# Side-chain requirements of a nanobody against a DUF6894 protein

The target was a DUF6894 domain-containing protein from Bradyrhizobium.

Target sequence: MRHYYFDIRDGDTLQTDDEGRELSSFEAMQEEATLTLAEMALDAMGKRGADHRMSIQVRDDRGSLLKVRWTFEIERLQHSEENSAT

Starting nanobody (VHH), numbered sequentially along the chain: EVQLVESGGGLVQPGRSLTLSCAASGFTVSTASTGWYRQAPGKQRELVAAIKGGNILSADSVKGRFTISRDNAKNSIYLQMNSLRPEDTALYYCAARDKGRNYRRYWGQGTQVTVSS

This is the structural model for those sequences.
């Protein structure tokens, strides 16, 4: 078991993790960071608006270990035209 | 402080039913992502069912047999487990993530469900 801290960035907002949590391995820590980010992304999807950037940075008492990022963009593409109509 | 307290576990025969309860404090279940997870011996913890707003998700292995529900007035969530099978034997955990709590995941202590003849 090791104690890890999960700092969350959502756009310009940073929430540092002062409590931390015990996890059994690096793999368990990576999985937790990934699942947390997925849930944040799901909440963000479906909102009208611009691009979205989120990340989780995981550290222990010796330093930073892992960063997981999510970036969402919508790019409208135009086909050659046109169309005629319809 | 956030607390989740499960109850309703026990020993039951195959084919019978149980209802698990989870009383929440420190956040409002109506706006949270809440759910039930289970962990059988030697296996990884797995999602059983979750509810957020009007949306419900259930694991394929329990679909049609287990139903998650929420009571906003009691700030509680429930798992109705019907047609129980020996493979449903596990420690069942209530869990929550709330946007107002910076998506931190909170866990209950777990309640044991054992399905055996």
């Amino acid at each position: 078991m090791r104690h890890y801290y999960f700092d969350i960035r959502d756009g310009d907002t940073l929430q540092t993790d002062d409590e931390g949590r015990e996890l059994s391995s690096f793999e368990a820590m990576q999985e937790e960071a990934t699942l947390t980010l997925a849930e944040m992304a799901l909440d963000a999807m479906g909102k009208r608006g611009a691009d979205h950037r989120m990340s989780i940075q995981v550290r222990d008492d010796r330093g930073s270990l892992l960063k997981v990022r999510w970036t969402f963009e919508i790019e409208r593409l135009q086909h050659s035209e046109e169309n005629s109509a319809t | 402080e956030v607390q989740l307290v499960e109850s309703g576990g026990g020993l039951v025969q195959p084919g019978r039913s149980l209802t698990l309860s989870c009383a929440a404090s420190g956040f409002t279940v109506s706006t949270a992502s809440t759910g039930w997870y289970r962990q059988a011996p030697g296996k990884q913890r797995e999602l059983v069912a979750a509810i957020k707003g009007g949306n419900i998700l259930s694991a394929d292995s329990v679909k049609g047999r287990f139903t998650i529900s929420r009571d906003n007035a009691k700030n509680s969530i429930y798992l109705q487990m019907n047609s129980l099978r020996p493979e449903d034997t596990a420690l069942y955990y209530c869990a929550a993530r709330d946007k107002g709590r910076n998506y931190r995941r909170y866990w209950g202590q777990g309640t044991q469900v054992t399905v055996s003849s």

All structures were modelled, and every verdict on binding was a prediction drawn from them rather than a measurement.

## Arginines at the end of CDR3

The first candidate changed binder arginine 105 to glutamine. Arg105 had no assignable partners, because the starting nanobody could not be placed reliably on the target. The candidate ranked about level with the parent sequence, meaning the best design so far, and was not retained. Its placement remained uncertain, and the positive charge appeared dispensable in this background.

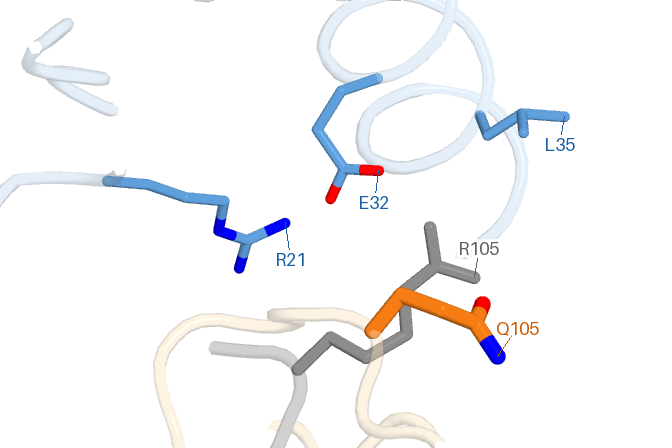
Arginine 105 (gray) to glutamine (orange), with target Arg21, Glu32 and Leu35 in blue. Throughout, dashed lines are the polar contacts of just the one model drawn; a bond that most other predictions lack is treated as absent in the text.

The neighbouring mutation, arginine 104 to asparagine, also replaced a residue without defined contacts. This candidate was predicted to bind worse. No dependable binding mode emerged, so the loss could not be traced to an interaction.

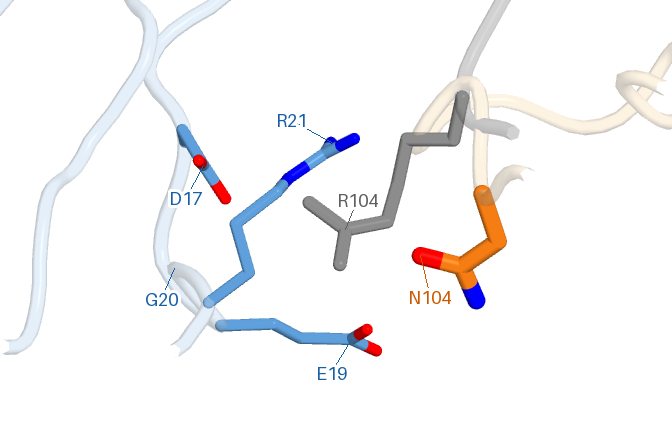
Arginine 104 to asparagine, with target Asp17, Glu19, Gly20 and Arg21.

Mutating arginine 105 to glutamate reversed the charge of a residue whose partners were still unknown. The modelled interaction became weaker, and the complex stayed unresolved. Since glutamine had been tolerated, the added negative charge was a likelier cause than the missing positive one.

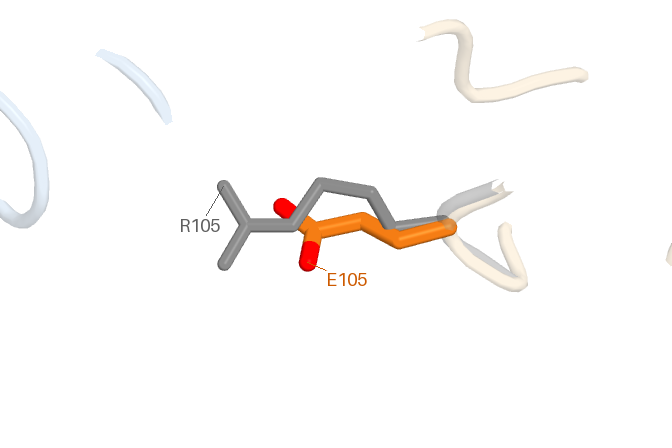
Arginine 105 to glutamate, with the old binder laid onto the new pose and no target residue near enough to draw.

In the same unplaced parent sequence, the next candidate took arginine 105 to threonine. It ranked lower, again without a trustworthy orientation. A short, β-branched side chain may have suited the position less than the longer arginine or glutamine.

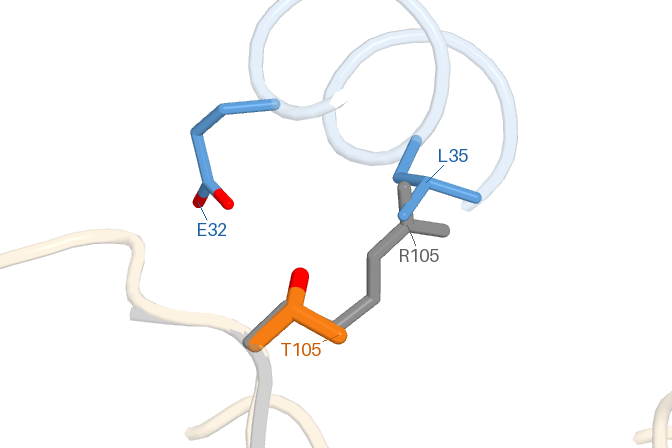
Arginine 105 to threonine, with the old binder superposed on the new pose near target Glu32 and Leu35.

## CDR1 and the body of CDR3

In CDR1, mutation of serine 33 to histidine put a ring in place of a small hydroxyl group with no established contacts. Predicted binding was essentially unchanged. The model still offered no settled interface, and serine was kept.

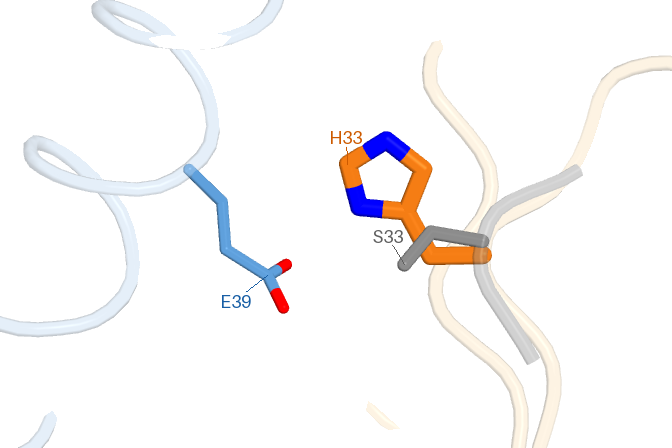
Serine 33 to histidine, beside target Glu39.

Changing arginine 97 to lysine preserved the charge at the start of CDR3, where contacts were likewise undefined. The ranking hardly moved, and arginine stayed. With neither version reliably docked, the comparison said little about which basic group fitted the target.

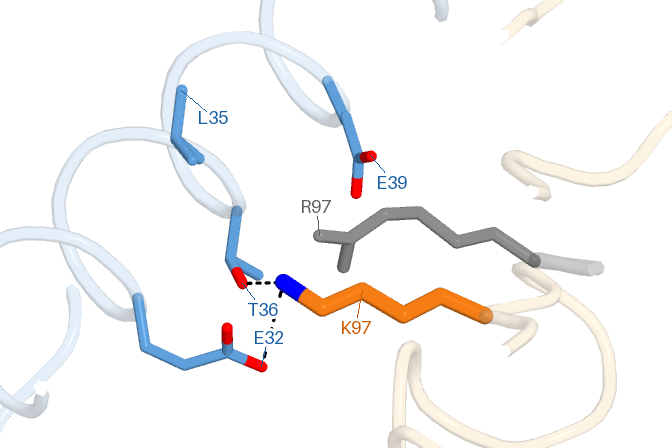
Arginine 97 to lysine, with target Glu32, Leu35, Thr36 and Glu39.

Further along the loop, lysine 99 to tyrosine exchanged a flexible cation of undetermined role for an aromatic ring. The result was a weaker modelled interaction. Losing a positive charge against an acidic target may have mattered, but there was no credible pose against which to check this.

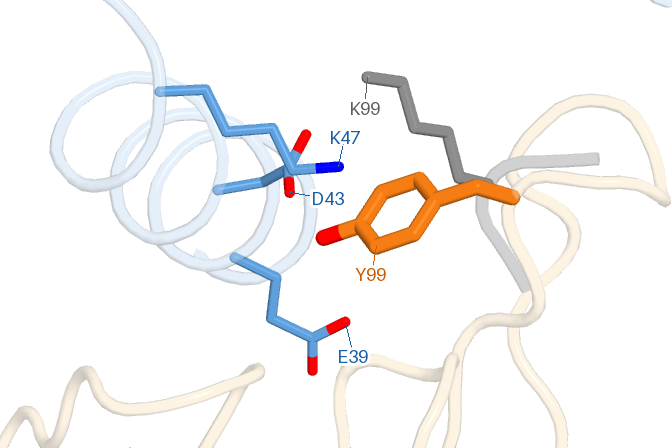
Lysine 99 to tyrosine, with target Glu39, Asp43 and Lys47.

The mutation of tyrosine 103 to tryptophan enlarged an aromatic residue that also lacked identifiable partners. This candidate ranked higher and became the parent sequence. The nanobody now adopted a well-defined pose, with Trp103 lying against Ile8 on a target strand and against the helical residues Thr36, Glu39, Met40 and Asp43. The broad indole probably filled the space between strand and helix more completely than tyrosine could, anchoring the loop.

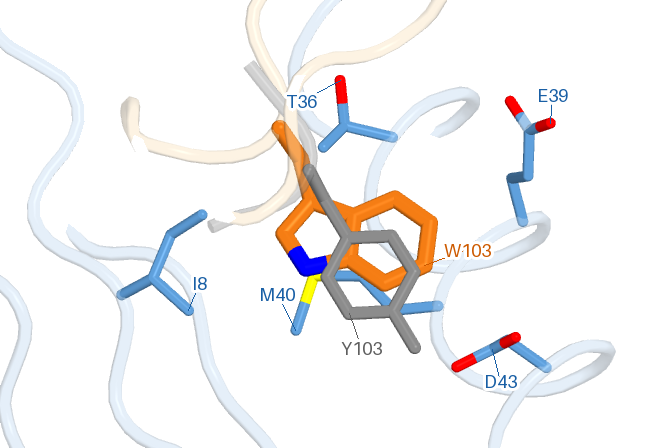
Tyrosine 103 to tryptophan, among target Ile8, Thr36, Glu39, Met40 and Asp43.

## The CDR3 flank near target Arg21

With Trp103 in place, the next mutation was arginine 105 to isoleucine. The arginine only grazed target Arg21, Glu32 and Leu35. The candidate was predicted to bind worse. Ile105 still brushed Arg21 and Glu32, but binder Arg97 lost its salt bridge to target Glu39, and binder Lys99 and Asn102 lost their backbone hydrogen bonds to target Gln15. Together with the threonine result, this suggested that β-branching here disturbed the conformation of CDR3.

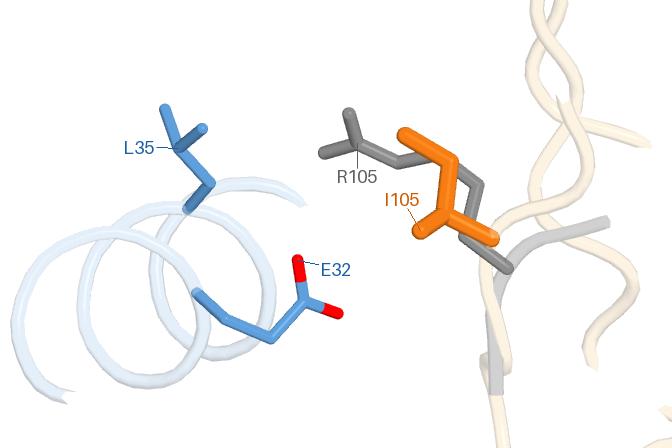
Arginine 105 to isoleucine, with target Glu32 and Leu35.

Another candidate carried arginine 104 to glutamate. Arg104 formed a salt bridge with target Glu19 and a hydrogen bond to the backbone of Gly20, while resting against the like-charged Arg21. The modelled interaction became far weaker, and the defined pose disappeared. Glutamate might have complemented Arg21, but repulsion from the acidic loop bearing Asp17 and Glu19 probably dominated. The earlier loss with asparagine was also consistent with a need for a long cation here.

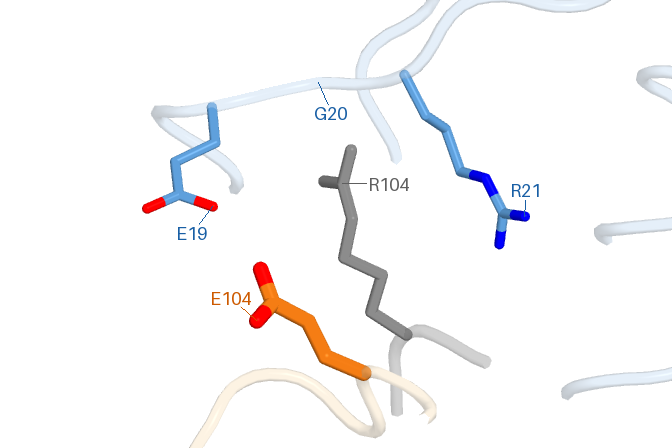
Arginine 104 to glutamate, with target Glu19, Gly20 and Arg21.

## CDR2 and CDR1 along the target helix

In CDR2, lysine 52 to alanine removed a side chain that both leaned on target Glu39 and formed a salt bridge with it. The candidate was predicted to bind better, and Ala52 joined Trp103 in the parent sequence. The alanine sat against target Leu42 and Asp43, and the backbone of binder Gly53 gained a hydrogen bond to Asp43. Meanwhile, binder Asn102 gave up a hydrogen bond and packing with target Gln15, and binder Arg104 no longer rested on Arg21. A methyl group perhaps let CDR2 approach the helix more closely, which could outweigh an ion pair made by a flexible lysine.

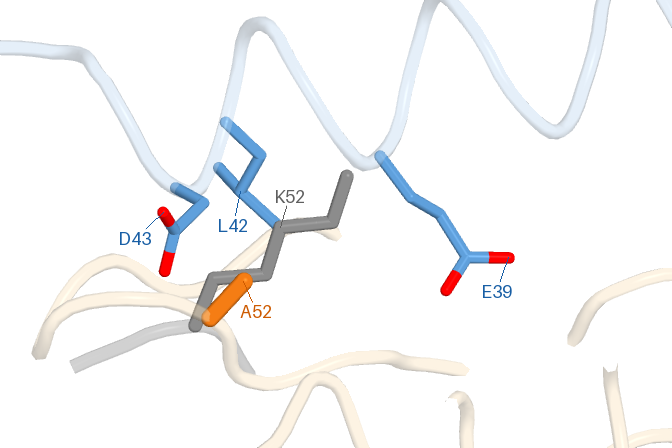
Lysine 52 to alanine, with the old binder laid onto the new pose beside target Glu39, Leu42 and Asp43.

Mutation of leucine 57 to isoleucine reshaped a binder side chain in contact with target Leu42. The two versions ranked about equally, so leucine remained. Ile57 met the same residue, suggesting that this hydrophobic contact tolerated either branching pattern.

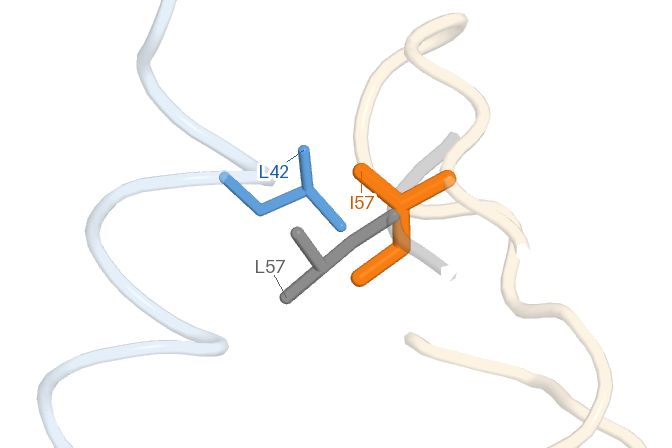
Leucine 57 to isoleucine, beside target Leu42.

The change of serine 33 to valine removed the hydroxyl through which CDR1 hydrogen-bonded to target Glu39. This candidate ranked far higher and was adopted as the parent sequence. Val33 nestled against Glu39 and Asp43, and further packing appeared between binder Leu47 and target Leu35, binder Ala50 and Glu39, and binder Asn102 and Gln15. The hydrogen bond from binder Gly53 to Asp43 was lost, as was the packing of binder Arg97 on Glu39. A compact nonpolar group probably fitted the aliphatic portions of the two acidic side chains and seated the helix better across the nanobody.

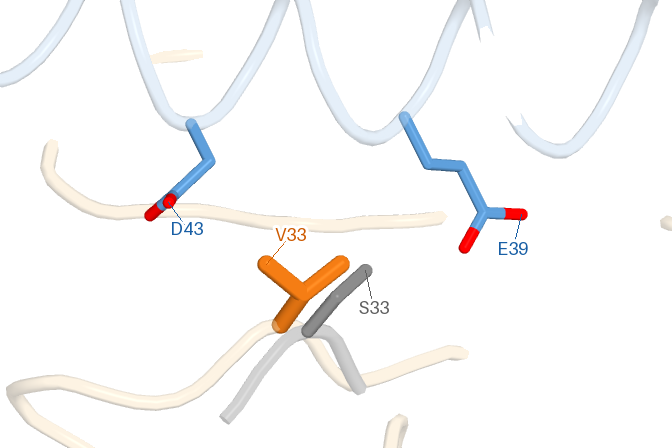
Serine 33 to valine, with target Glu39 and Asp43.

## CDR3 beside the target strands

Mutating asparagine 102 to glycine deleted a side chain that hydrogen-bonded to the backbone of target Phe6 and Gln15 and lay against Gln15 and Asp17. The residue's own backbone also bonded to Gln15 and Arg21. Binding was predicted to be far worse. Gly102 retained only the backbone bond to Gln15, while binder Trp103 lost contact with Thr36 and binder Ala50 with Glu39. A new salt bridge from binder Arg105 to Glu39 did not compensate. The amide had probably fastened the loop to the target strands, and the flexibility of glycine may have added to the cost.

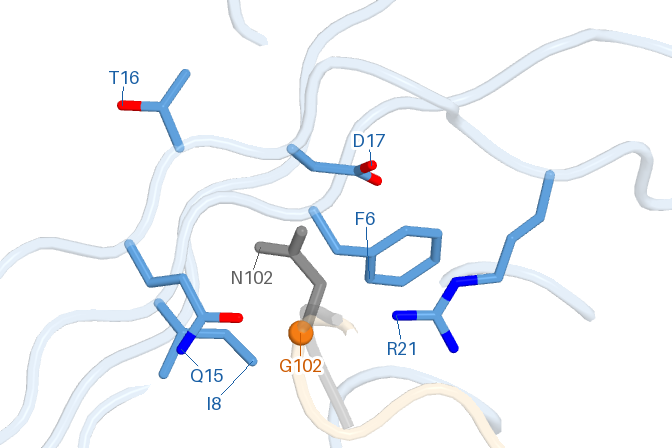
Asparagine 102 to glycine, with target Phe6, Ile8, Gln15, Thr16, Asp17 and Arg21.

Next, tryptophan 103 to histidine altered the ring that spanned target Ile8, Thr36, Glu39, Met40 and Asp43. The candidate ranked far lower and could no longer be positioned with confidence. Histidine, like tyrosine, offers less nonpolar surface than tryptophan, so aromatic character alone seemed insufficient at this site.

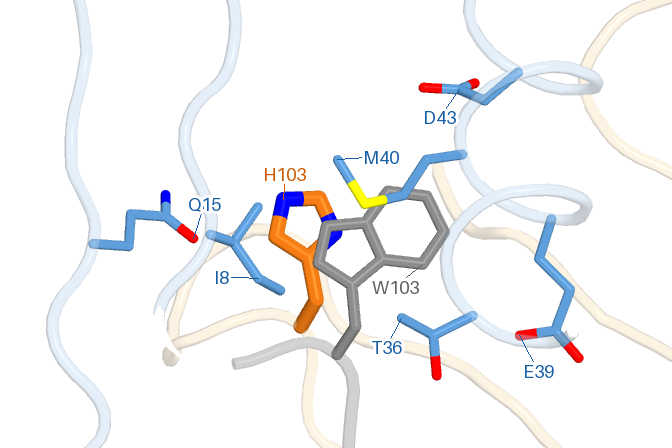
Tryptophan 103 to histidine, with target Ile8, Gln15, Thr36, Glu39, Met40 and Asp43.

## CDR2 around target Leu42

The mutation of leucine 57 to arginine introduced a charge where the binder made a hydrophobic contact with target Leu42. The modelled interaction weakened greatly. Arg57 still reached Leu42, but binder Leu47 and Ala50 lost their packing on the helix, and binder Arg105 switched its salt bridge from target Glu32 to Glu39. Binder Arg97 gained packing on Glu39, and Asn102 a hydrogen bond to target Gln15. Given the tolerance for isoleucine, the likely explanation was that accommodating a long, charged side chain shifted the helix into a poorer fit.

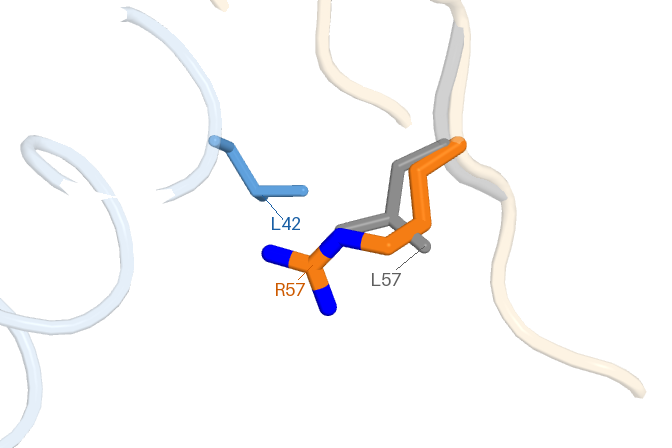
Leucine 57 to arginine, with the old binder superposed on the new pose beside target Leu42.

At the adjacent position, isoleucine 56 to leucine changed a binder residue that only skimmed target Leu42. No appreciable difference in binding was predicted, and the parent sequence stood. Leu56 remained just as peripheral, while binder Asn55 gained contact with target Met45 and binder Ala50 lost contact with Glu39. These small adjustments may have offset each other.

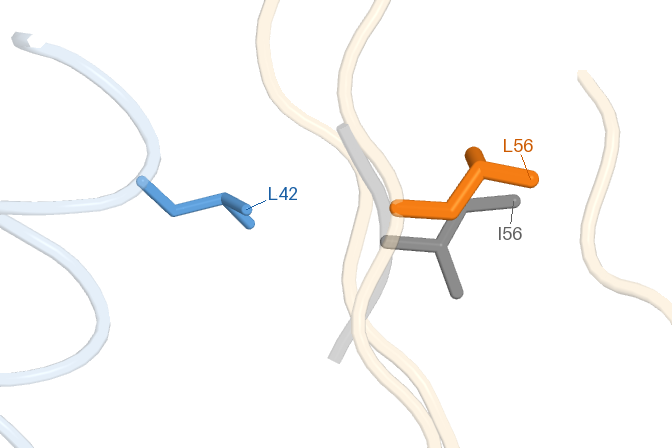
Isoleucine 56 to leucine, near target Leu42.

## The interface as a whole

The best design combined tyrosine 103 to tryptophan, lysine 52 to alanine and serine 33 to valine. It ranked far higher than the starting nanobody, and its interface was predicted with confidence.

Final sequence: EVQLVESGGGLVQPGRSLTLSCAASGFTVSTAVTGWYRQAPGKQRELVAAIAGGNILSADSVKGRFTISRDNAKNSIYLQMNSLRPEDTALYYCAARDKGRNWRRYWGQGTQVTVSS

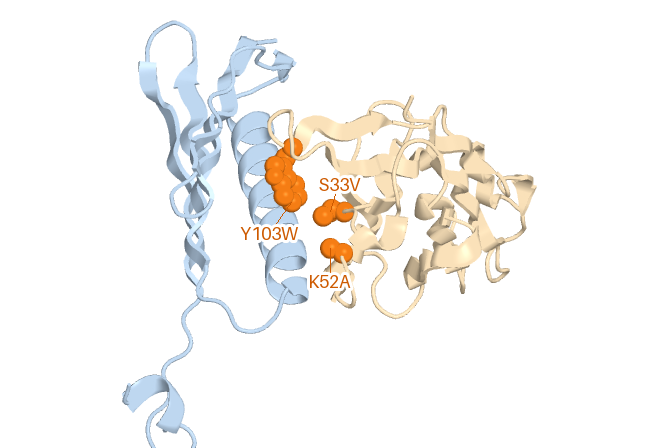
The final complex, with the target in pale blue, the binder in pale orange and the side chains that differ from the start as orange spheres.

The predictions favoured a binder whose CDR3 supplied a large hydrophobic anchor flanked by specific polar groups. Position 103 called for tryptophan, reaching target Ile8 and Met40. Position 102 was best served by keeping the asparagine that bonded to the target backbone, and position 104 by arginine, which in the final model paired with target Asp17. Other binder cations matched the surrounding target acids: Arg97 with Glu32 and Glu39, Lys99 with Asp43, Arg101 with Glu19, and Arg105 with Glu32.

Along the target helix, the models preferred nonpolar side chains: valine at 33, alanine at 52, and leucine or isoleucine at 57. At 33 and 52, close packing was favoured even at the price of a hydrogen bond or salt bridge to Glu39. The binder framework also contributed, with Tyr37 and Leu47 against target Leu35 and Gln44 bonded to target Ser24, although these positions were never varied.

The predictions argued against a smaller ring at 103, glycine at 102, tyrosine at 99, asparagine or glutamate at 104, an acidic or β-branched residue at 105, and arginine at 57. Although the target was acidic, they favoured positive charge in CDR3, and compact nonpolar side chains where CDR1 and CDR2 met the helix.